User: What chemical problem does a binder face at this site on the TfoX C-terminal domain-containing protein from Enterococcus rivorum?

Target: MKIEDVDGIGKVSSGKLKKVGIHTAEKLDEVGSKAAFLLVFENVDKSACLSFLYSLEAGCRRMRTVQLPLETKKDLQKFYKSLK

Starting antibody Fv: VH: QVQLQQSDAELVKPGASVKISCKASGYTFTDFFMHWAKQKPEQGLEWIGYINPEDGDTKYNEKFKGKATLTADKSSSTAYMQLNSLTSEDSAVYFCKRGAYGHWGQGTTLTVSS VL: DIQMTQSPASLSVSVGETVTITCRASENIGIQLAWYQQKQGKSPQLLVYAADKLADGVPSRFSGSGSGTQYSLKINSLQSEDFGSYYCQHSRNQSLTFGGGTRLEIK

Structure prediction before any mutation:
């Protein structure tokens, strides 16, 4: 599945993922949301936000971000805050 | 294919300045931060700083503030590092690298000798 | 500043052995840790990013692990082309810090 076809991953977000070598949903699954976020954050975009991280995890789970479990959002938020 | 081509080796006298270039090809130059690192012979690696070629934003290792100045030229897809007030302690190989986890240039050897 | 302590500084091993190199950070760096290989006279090459993700084209005998403050690079079934220097790097606080390096020599 092309990365631009993943629900919740918009045009801008898919463009950033492609820059760091993530062109498919399967590659995103292999890399994982946190590592994919770091590739973008540390290489191309220091302004990458928490909603982008949520969309990466939701993309890995093939769901919308509003469907992410609360514990997952808390874990991602903790990870994100540790980068600031 | 991604390439970072650095300028040739330099032999300079103490007190001089030098400007090392890193020409990028095989990708969009402004999409990635450019980092610089120093490696003395038979020694480890030291981070100098980075520049964002898109807007010129920089960050330096405190050790290299005042020693190094990072610039980028979008039109030539080339990053530059100027080193000032050279001493023998500045003799090293200097690398540019694309992003935090990126491709490296081939290195530029700087020799500061009286 | 977050310091990286890498060990051992050098190691002499035979082809086919398993090697582990470690890095310790002075503060929690999460998964913001990479490993590089550098051959004599060459540029460093990325082996591992985000603590445990193998870079494209790196042989599966290499693996990274760890989080928080303690990290390892493991090389299974060492090959003659694996000889060289190895460095860890953190990328915490939008800065980079390298470990002191490990020189891996083939016995």

Reply: The site is mostly helical and mixes greasy side chains, including Leu38, Leu39 and Phe79, with charged ones such as Lys19, Glu42 and Lys46. A binder has to cover the former without stranding the latter away from water.

All structures and binding effects here come from evaluating computer models, not from measurements. Numbering runs sequentially along each chain. Binder residues are marked VH or VL, and the rest belong to the target. Each step is compared with the reference, the best design so far.

User: Is the starting binder improved by VH D31L/Y101H with VL S91Y/Q94E?

Reply: It appears not; predicted binding worsens sharply. Originally, VH Asp31 forms a salt bridge with Lys19, VH Tyr101 and VL Ser91 hydrogen-bond to Glu42, and VL Gln94 rests against Lys46. The variant cannot be placed reliably, so its contacts are unknown and no single change can be blamed.

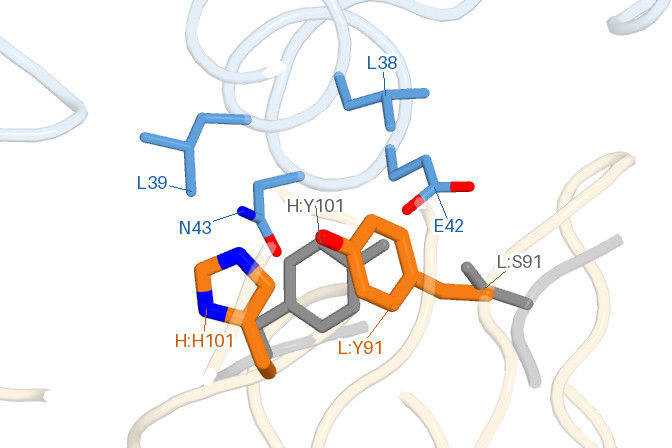
VH Y101H and VL S91Y are overlaid on the earlier pose near Leu38, Leu39, Glu42 and Asn43, with old side chains gray, new ones orange and target residues blue. These views use one predicted model apiece and draw its polar contacts as dashes; the description keeps to bonds found in a majority of the models.

User: If you tried VH F33H, what would you anticipate for binding?

Reply: A predicted decline. VH Phe33 lies along the stretch from Glu42 to Lys46 and makes a backbone-to-backbone hydrogen bond with Asn43. Histidine only grazes Asn43 and Lys46, suggesting that the smaller, more polar ring sits less snugly.

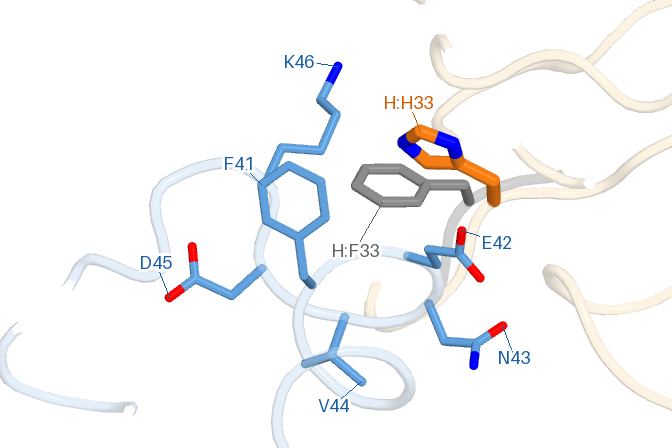
VH F33H is shown beside target residues Phe41 to Lys46.

User: I'm worried VH D31E/F33R/Y50N with VL Y49H might wreck binding. Should I be?

Reply: No, the models leave binding about the same. VH Glu31 keeps the Lys19 salt bridge, and VL His49 touches Leu39 as the tyrosine does. VH Arg33 merely brushes Asn43 and Asp45, while VH Asn50 gives up a faint touch on Lys46. The contacts don't explain why losing the phenylalanine is tolerated here. The starting design remains the reference.

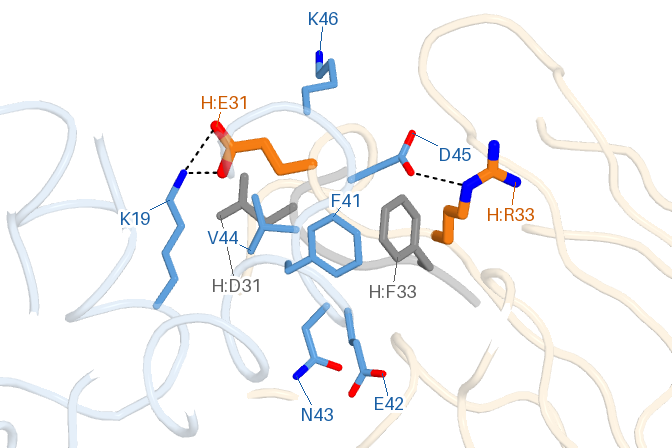
VH F33R and D31E are shown with Lys19 and Phe41 to Lys46.

User: Predict the outcome of VL A50V on complex formation.

Reply: It is predicted to be disfavoured. VL Ala50 sits against Ala35, and valine reaches Leu38 as well. The extra contact brings no benefit, perhaps because a branched side chain crowds the helix.

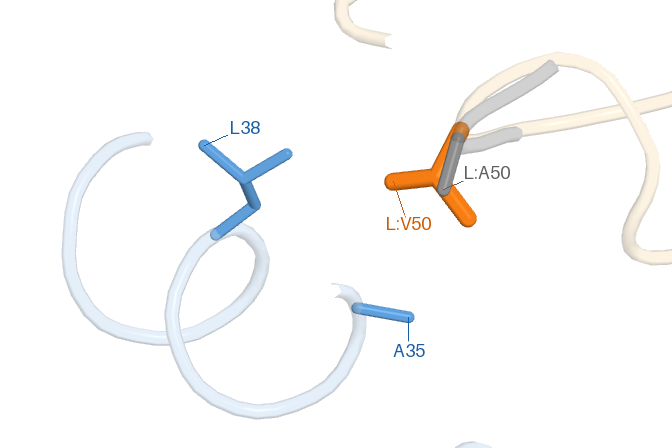
VL A50V is shown with Ala35 and Leu38.

User: Would VL Q94F be a gain or a loss for binding?

Reply: A predicted gain. Where glutamine meets only Lys46, phenylalanine also meets Phe41, and VH Phe32 now reaches Val20. The ring plausibly suits both its aromatic neighbour and the lysine's hydrocarbon stem. This design becomes the reference.

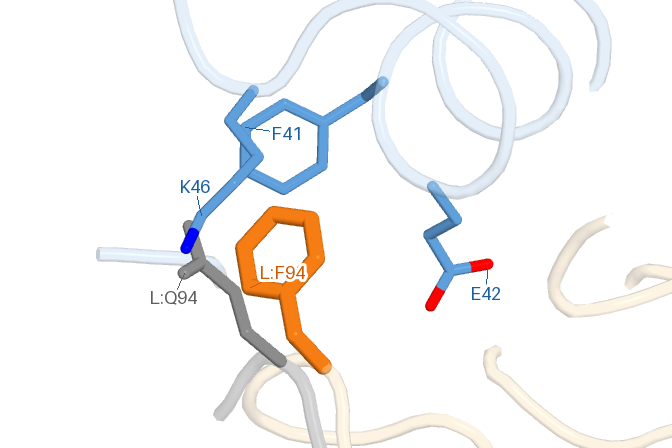
VL Q94F is shown with Phe41, Glu42 and Lys46.

User: After VL S91M, does the binder hold the target more or less avidly?

Reply: Much less avidly, by prediction. VL Ser91 donates a hydrogen bond to Glu42, whereas methionine just presses against it, and VH Tyr101 loses contact with Leu39. Covering a carboxylate while removing its partner is probably costly.

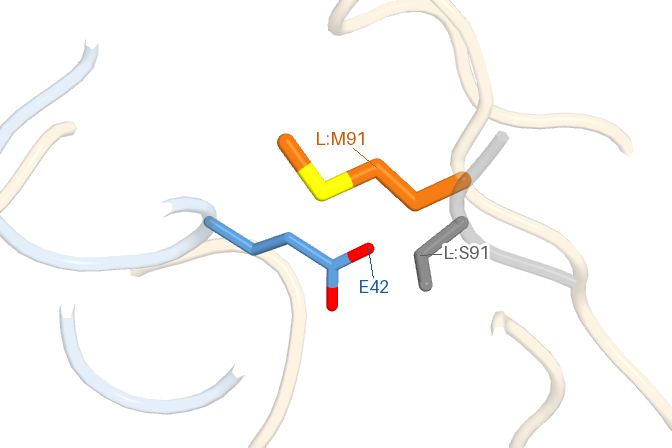
VL S91M is shown with Glu42.

User: Is the reference improved by VH D31Y/F33D with VL Y49P/S91I?

Reply: It appears not; computed binding is far worse. The changes remove the acid paired with Lys19, the rings against Glu42 and Leu39, and the serine hydroxyl bonded to Glu42. No dependable pose emerges to show what replaces those contacts.

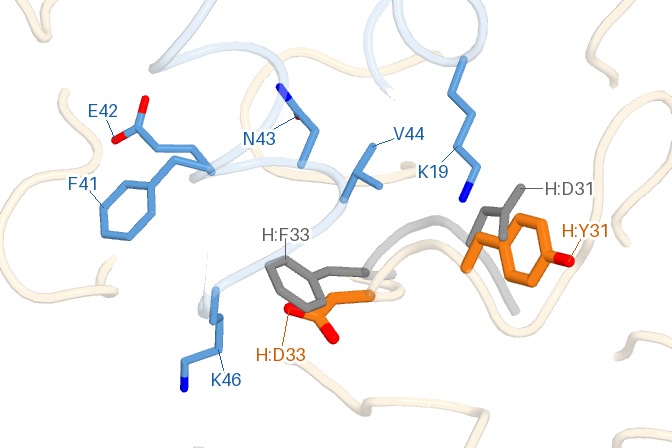
VH F33D and D31Y are overlaid on the earlier pose near Lys19, Phe41 to Val44, and Lys46.

User: What would you anticipate from VL F94L?

Reply: A large predicted decline. Leucine keeps the Lys46 contact but misses Phe41. VH Phe32 also leaves Val20, and VH Tyr50 loses a hydrogen bond to Lys46. Since neither glutamine nor leucine engages Phe41, the ring's reach and flat shape seem to matter beyond greasiness alone.

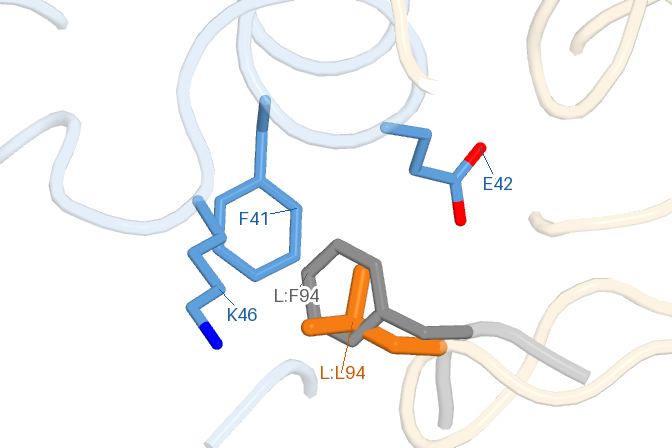
VL F94L is shown with Phe41, Glu42 and Lys46.

User: Should I worry about VH D31N/R98Y/G99D with VL D56W?

Reply: Yes, binding is predicted to worsen greatly. VH Asn31 reduces the Lys19 salt bridge to a neutral hydrogen bond, and VL Trp56 abandons the salt bridge to Lys27. VH Tyr98 loses the arginine's light touch on Asn43, while VH Asp99 leans on that residue. VH Tyr101 shifts from Leu39 and Glu42 to Val20. Lost charge pairing and a rearranged loop could both contribute.

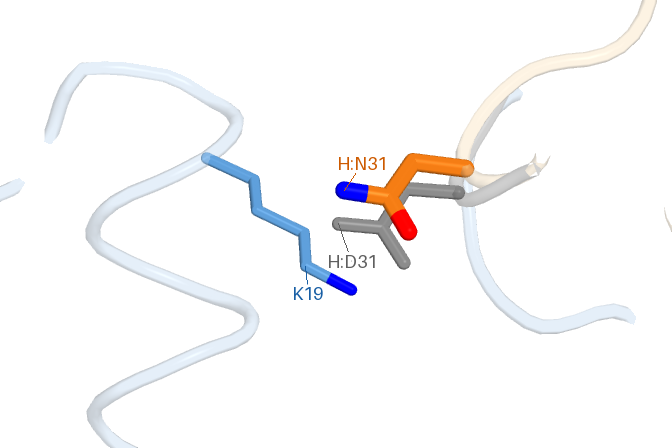
VH D31N is shown with Lys19.

User: What does VH G99V do to complex formation?

Reply: The prediction disfavours it. Glycine only skims Asn43. Valine makes fuller contact, but VH Phe32 and Phe33 lose their packing against Asn43, and VH Phe32 leaves Val20. The added bulk seems to displace useful neighbours.

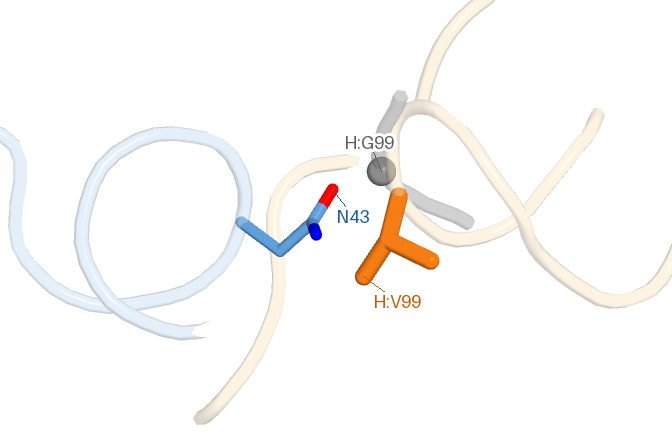
VH G99V is shown with Asn43.

User: Is VL S91P a gain or a loss?

Reply: A predicted loss. Proline touches Glu42 but cannot donate the serine's hydrogen bond. The bonds from VH Tyr101 to Glu42 and from VL Arg92 to the Ser82 backbone also disappear, although VL Ile31 picks up Lys34. As with methionine, the missing hydroxyl is a likely cause.

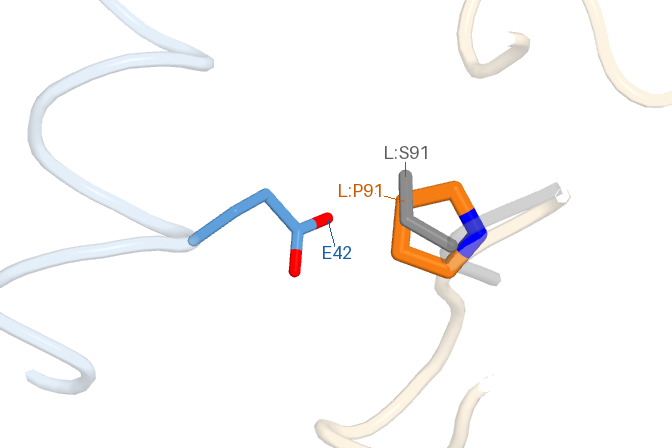
VL S91P is shown with Glu42.

User: After VH F32W/G99L/A100V with VL R92K, is binding more or less avid?

Reply: Less avid, in the models. VH Trp32 retains Val20 and Asn43 but loses Lys19 and Val44. VH Leu99 now lies against Glu42 and Asn43, and VH Val100 against Leu39 and Asn43, while VL Lys92 preserves the Ser82 bond. The backbone hydrogen bonds from VH positions 100 and 101 to Asn43 are gone, so the larger side chains may together push the loop out of place.

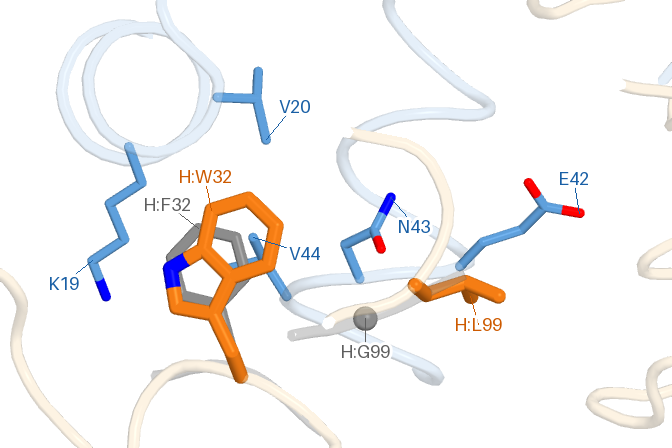
VH F32W and G99L are shown with Lys19, Val20, Glu42, Asn43 and Val44.

User: Does VH D31L/F33S/D57G/Y101K improve the binder?

Reply: It appears not; modelled binding falls steeply. VH Leu31 still touches Lys19 but cannot pair with its charge, and VH Gly57 drops the aspartate's salt bridge to Lys46. VH Ser33 keeps only a trace of the ring's contacts. VH Lys101 retains Leu39 but loses the hydrogen bonds to Glu42 and Asn43. These losses cannot be weighed separately.

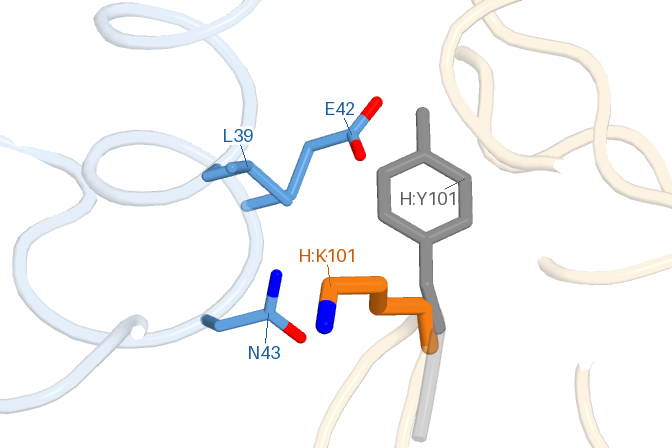
VH Y101K is shown with Leu39, Glu42 and Asn43.

User: If you tried VL K53F, what would you expect?

Reply: A large predicted decline. VL Lys53 hydrogen-bonds to the Val31 backbone and touches Ala35. Phenylalanine lies against both residues but has no donor, and VL Ala50 loses its hold on Ala35. Nonpolar contact apparently cannot replace that bond.

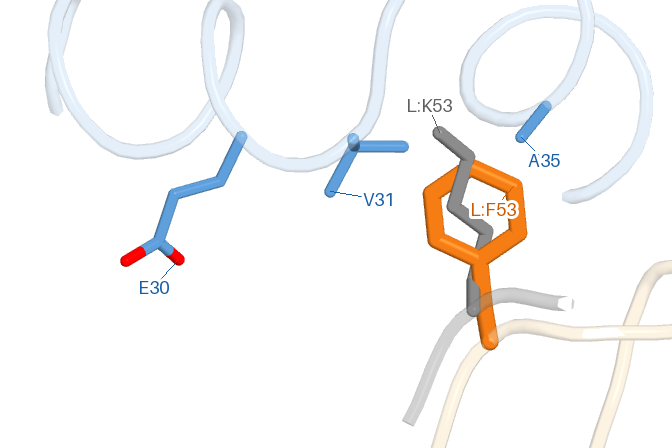
VL K53F is shown with Glu30, Val31 and Ala35.

User: Might VH N52K/D57E/Y101I with VL K53N wreck binding?

Reply: No, it is predicted to enhance it. VH Glu57 keeps the Lys46 salt bridge, and VL Asn53 keeps the Val31 hydrogen bond while releasing Ala35. VH Ile101 retains the backbone bond to Asn43 but gives up Leu39 and Glu42. VH position 52 has no persistent target contact before or after, and VL Asp56 now sits near the like-charged Glu30. These contacts don't explain the gain, and no change can take individual credit. This design becomes the reference.

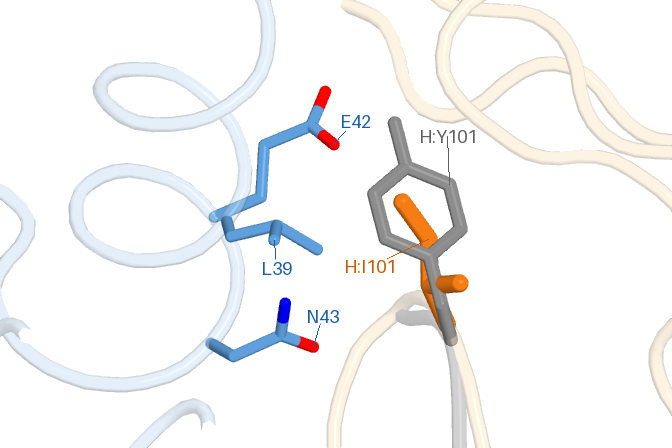
VH Y101I is shown with Leu39, Glu42 and Asn43.

User: Which design is best overall?

Reply: That last one, which carries VH N52K/D57E/Y101I and VL K53N/Q94F. It is predicted to bind far better than the start, with a confidently modelled interface.

Final Fv: VH: QVQLQQSDAELVKPGASVKISCKASGYTFTDFFMHWAKQKPEQGLEWIGYIKPEDGETKYNEKFKGKATLTADKSSSTAYMQLNSLTSEDSAVYFCKRGAIGHWGQGTTLTVSS VL: DIQMTQSPASLSVSVGETVTITCRASENIGIQLAWYQQKQGKSPQLLVYAADNLADGVPSRFSGSGSGTQYSLKINSLQSEDFGSYYCQHSRNFSLTFGGGTRLEIK

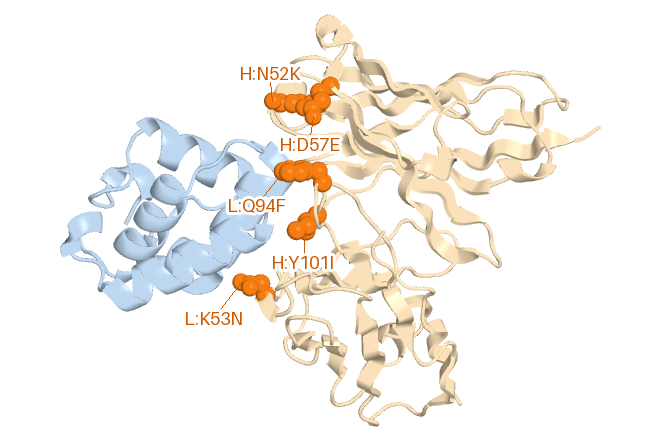
The final complex has the target in pale blue, the binder in pale orange and side chains that differ from the start as orange spheres.

User: So what does this target want from a binder?

Reply: The predictions favour an aromatic ring at VL 94 against Phe41 and Lys46, a small hydrogen-bond donor at VL 91 for Glu42, and a donor at VL 53 for the Val31 backbone. They prefer alanine to valine at VL 50 and glycine at VH 99, beside the backbone bonds from VH 100 and 101 to Asn43. Phenylalanine is the safest choice at VH 33, although arginine is tolerated in one combination, and VH 101 need not be aromatic.

The best design also keeps acids at VH 31, VH 57 and VL 56 opposite Lys19, Lys46 and Lys27, though these are only ever changed alongside other positions. The models argue against adding bulk next to Asn43 or Ala35, and against swapping the donors at VL 53 and VL 91 for nonpolar side chains.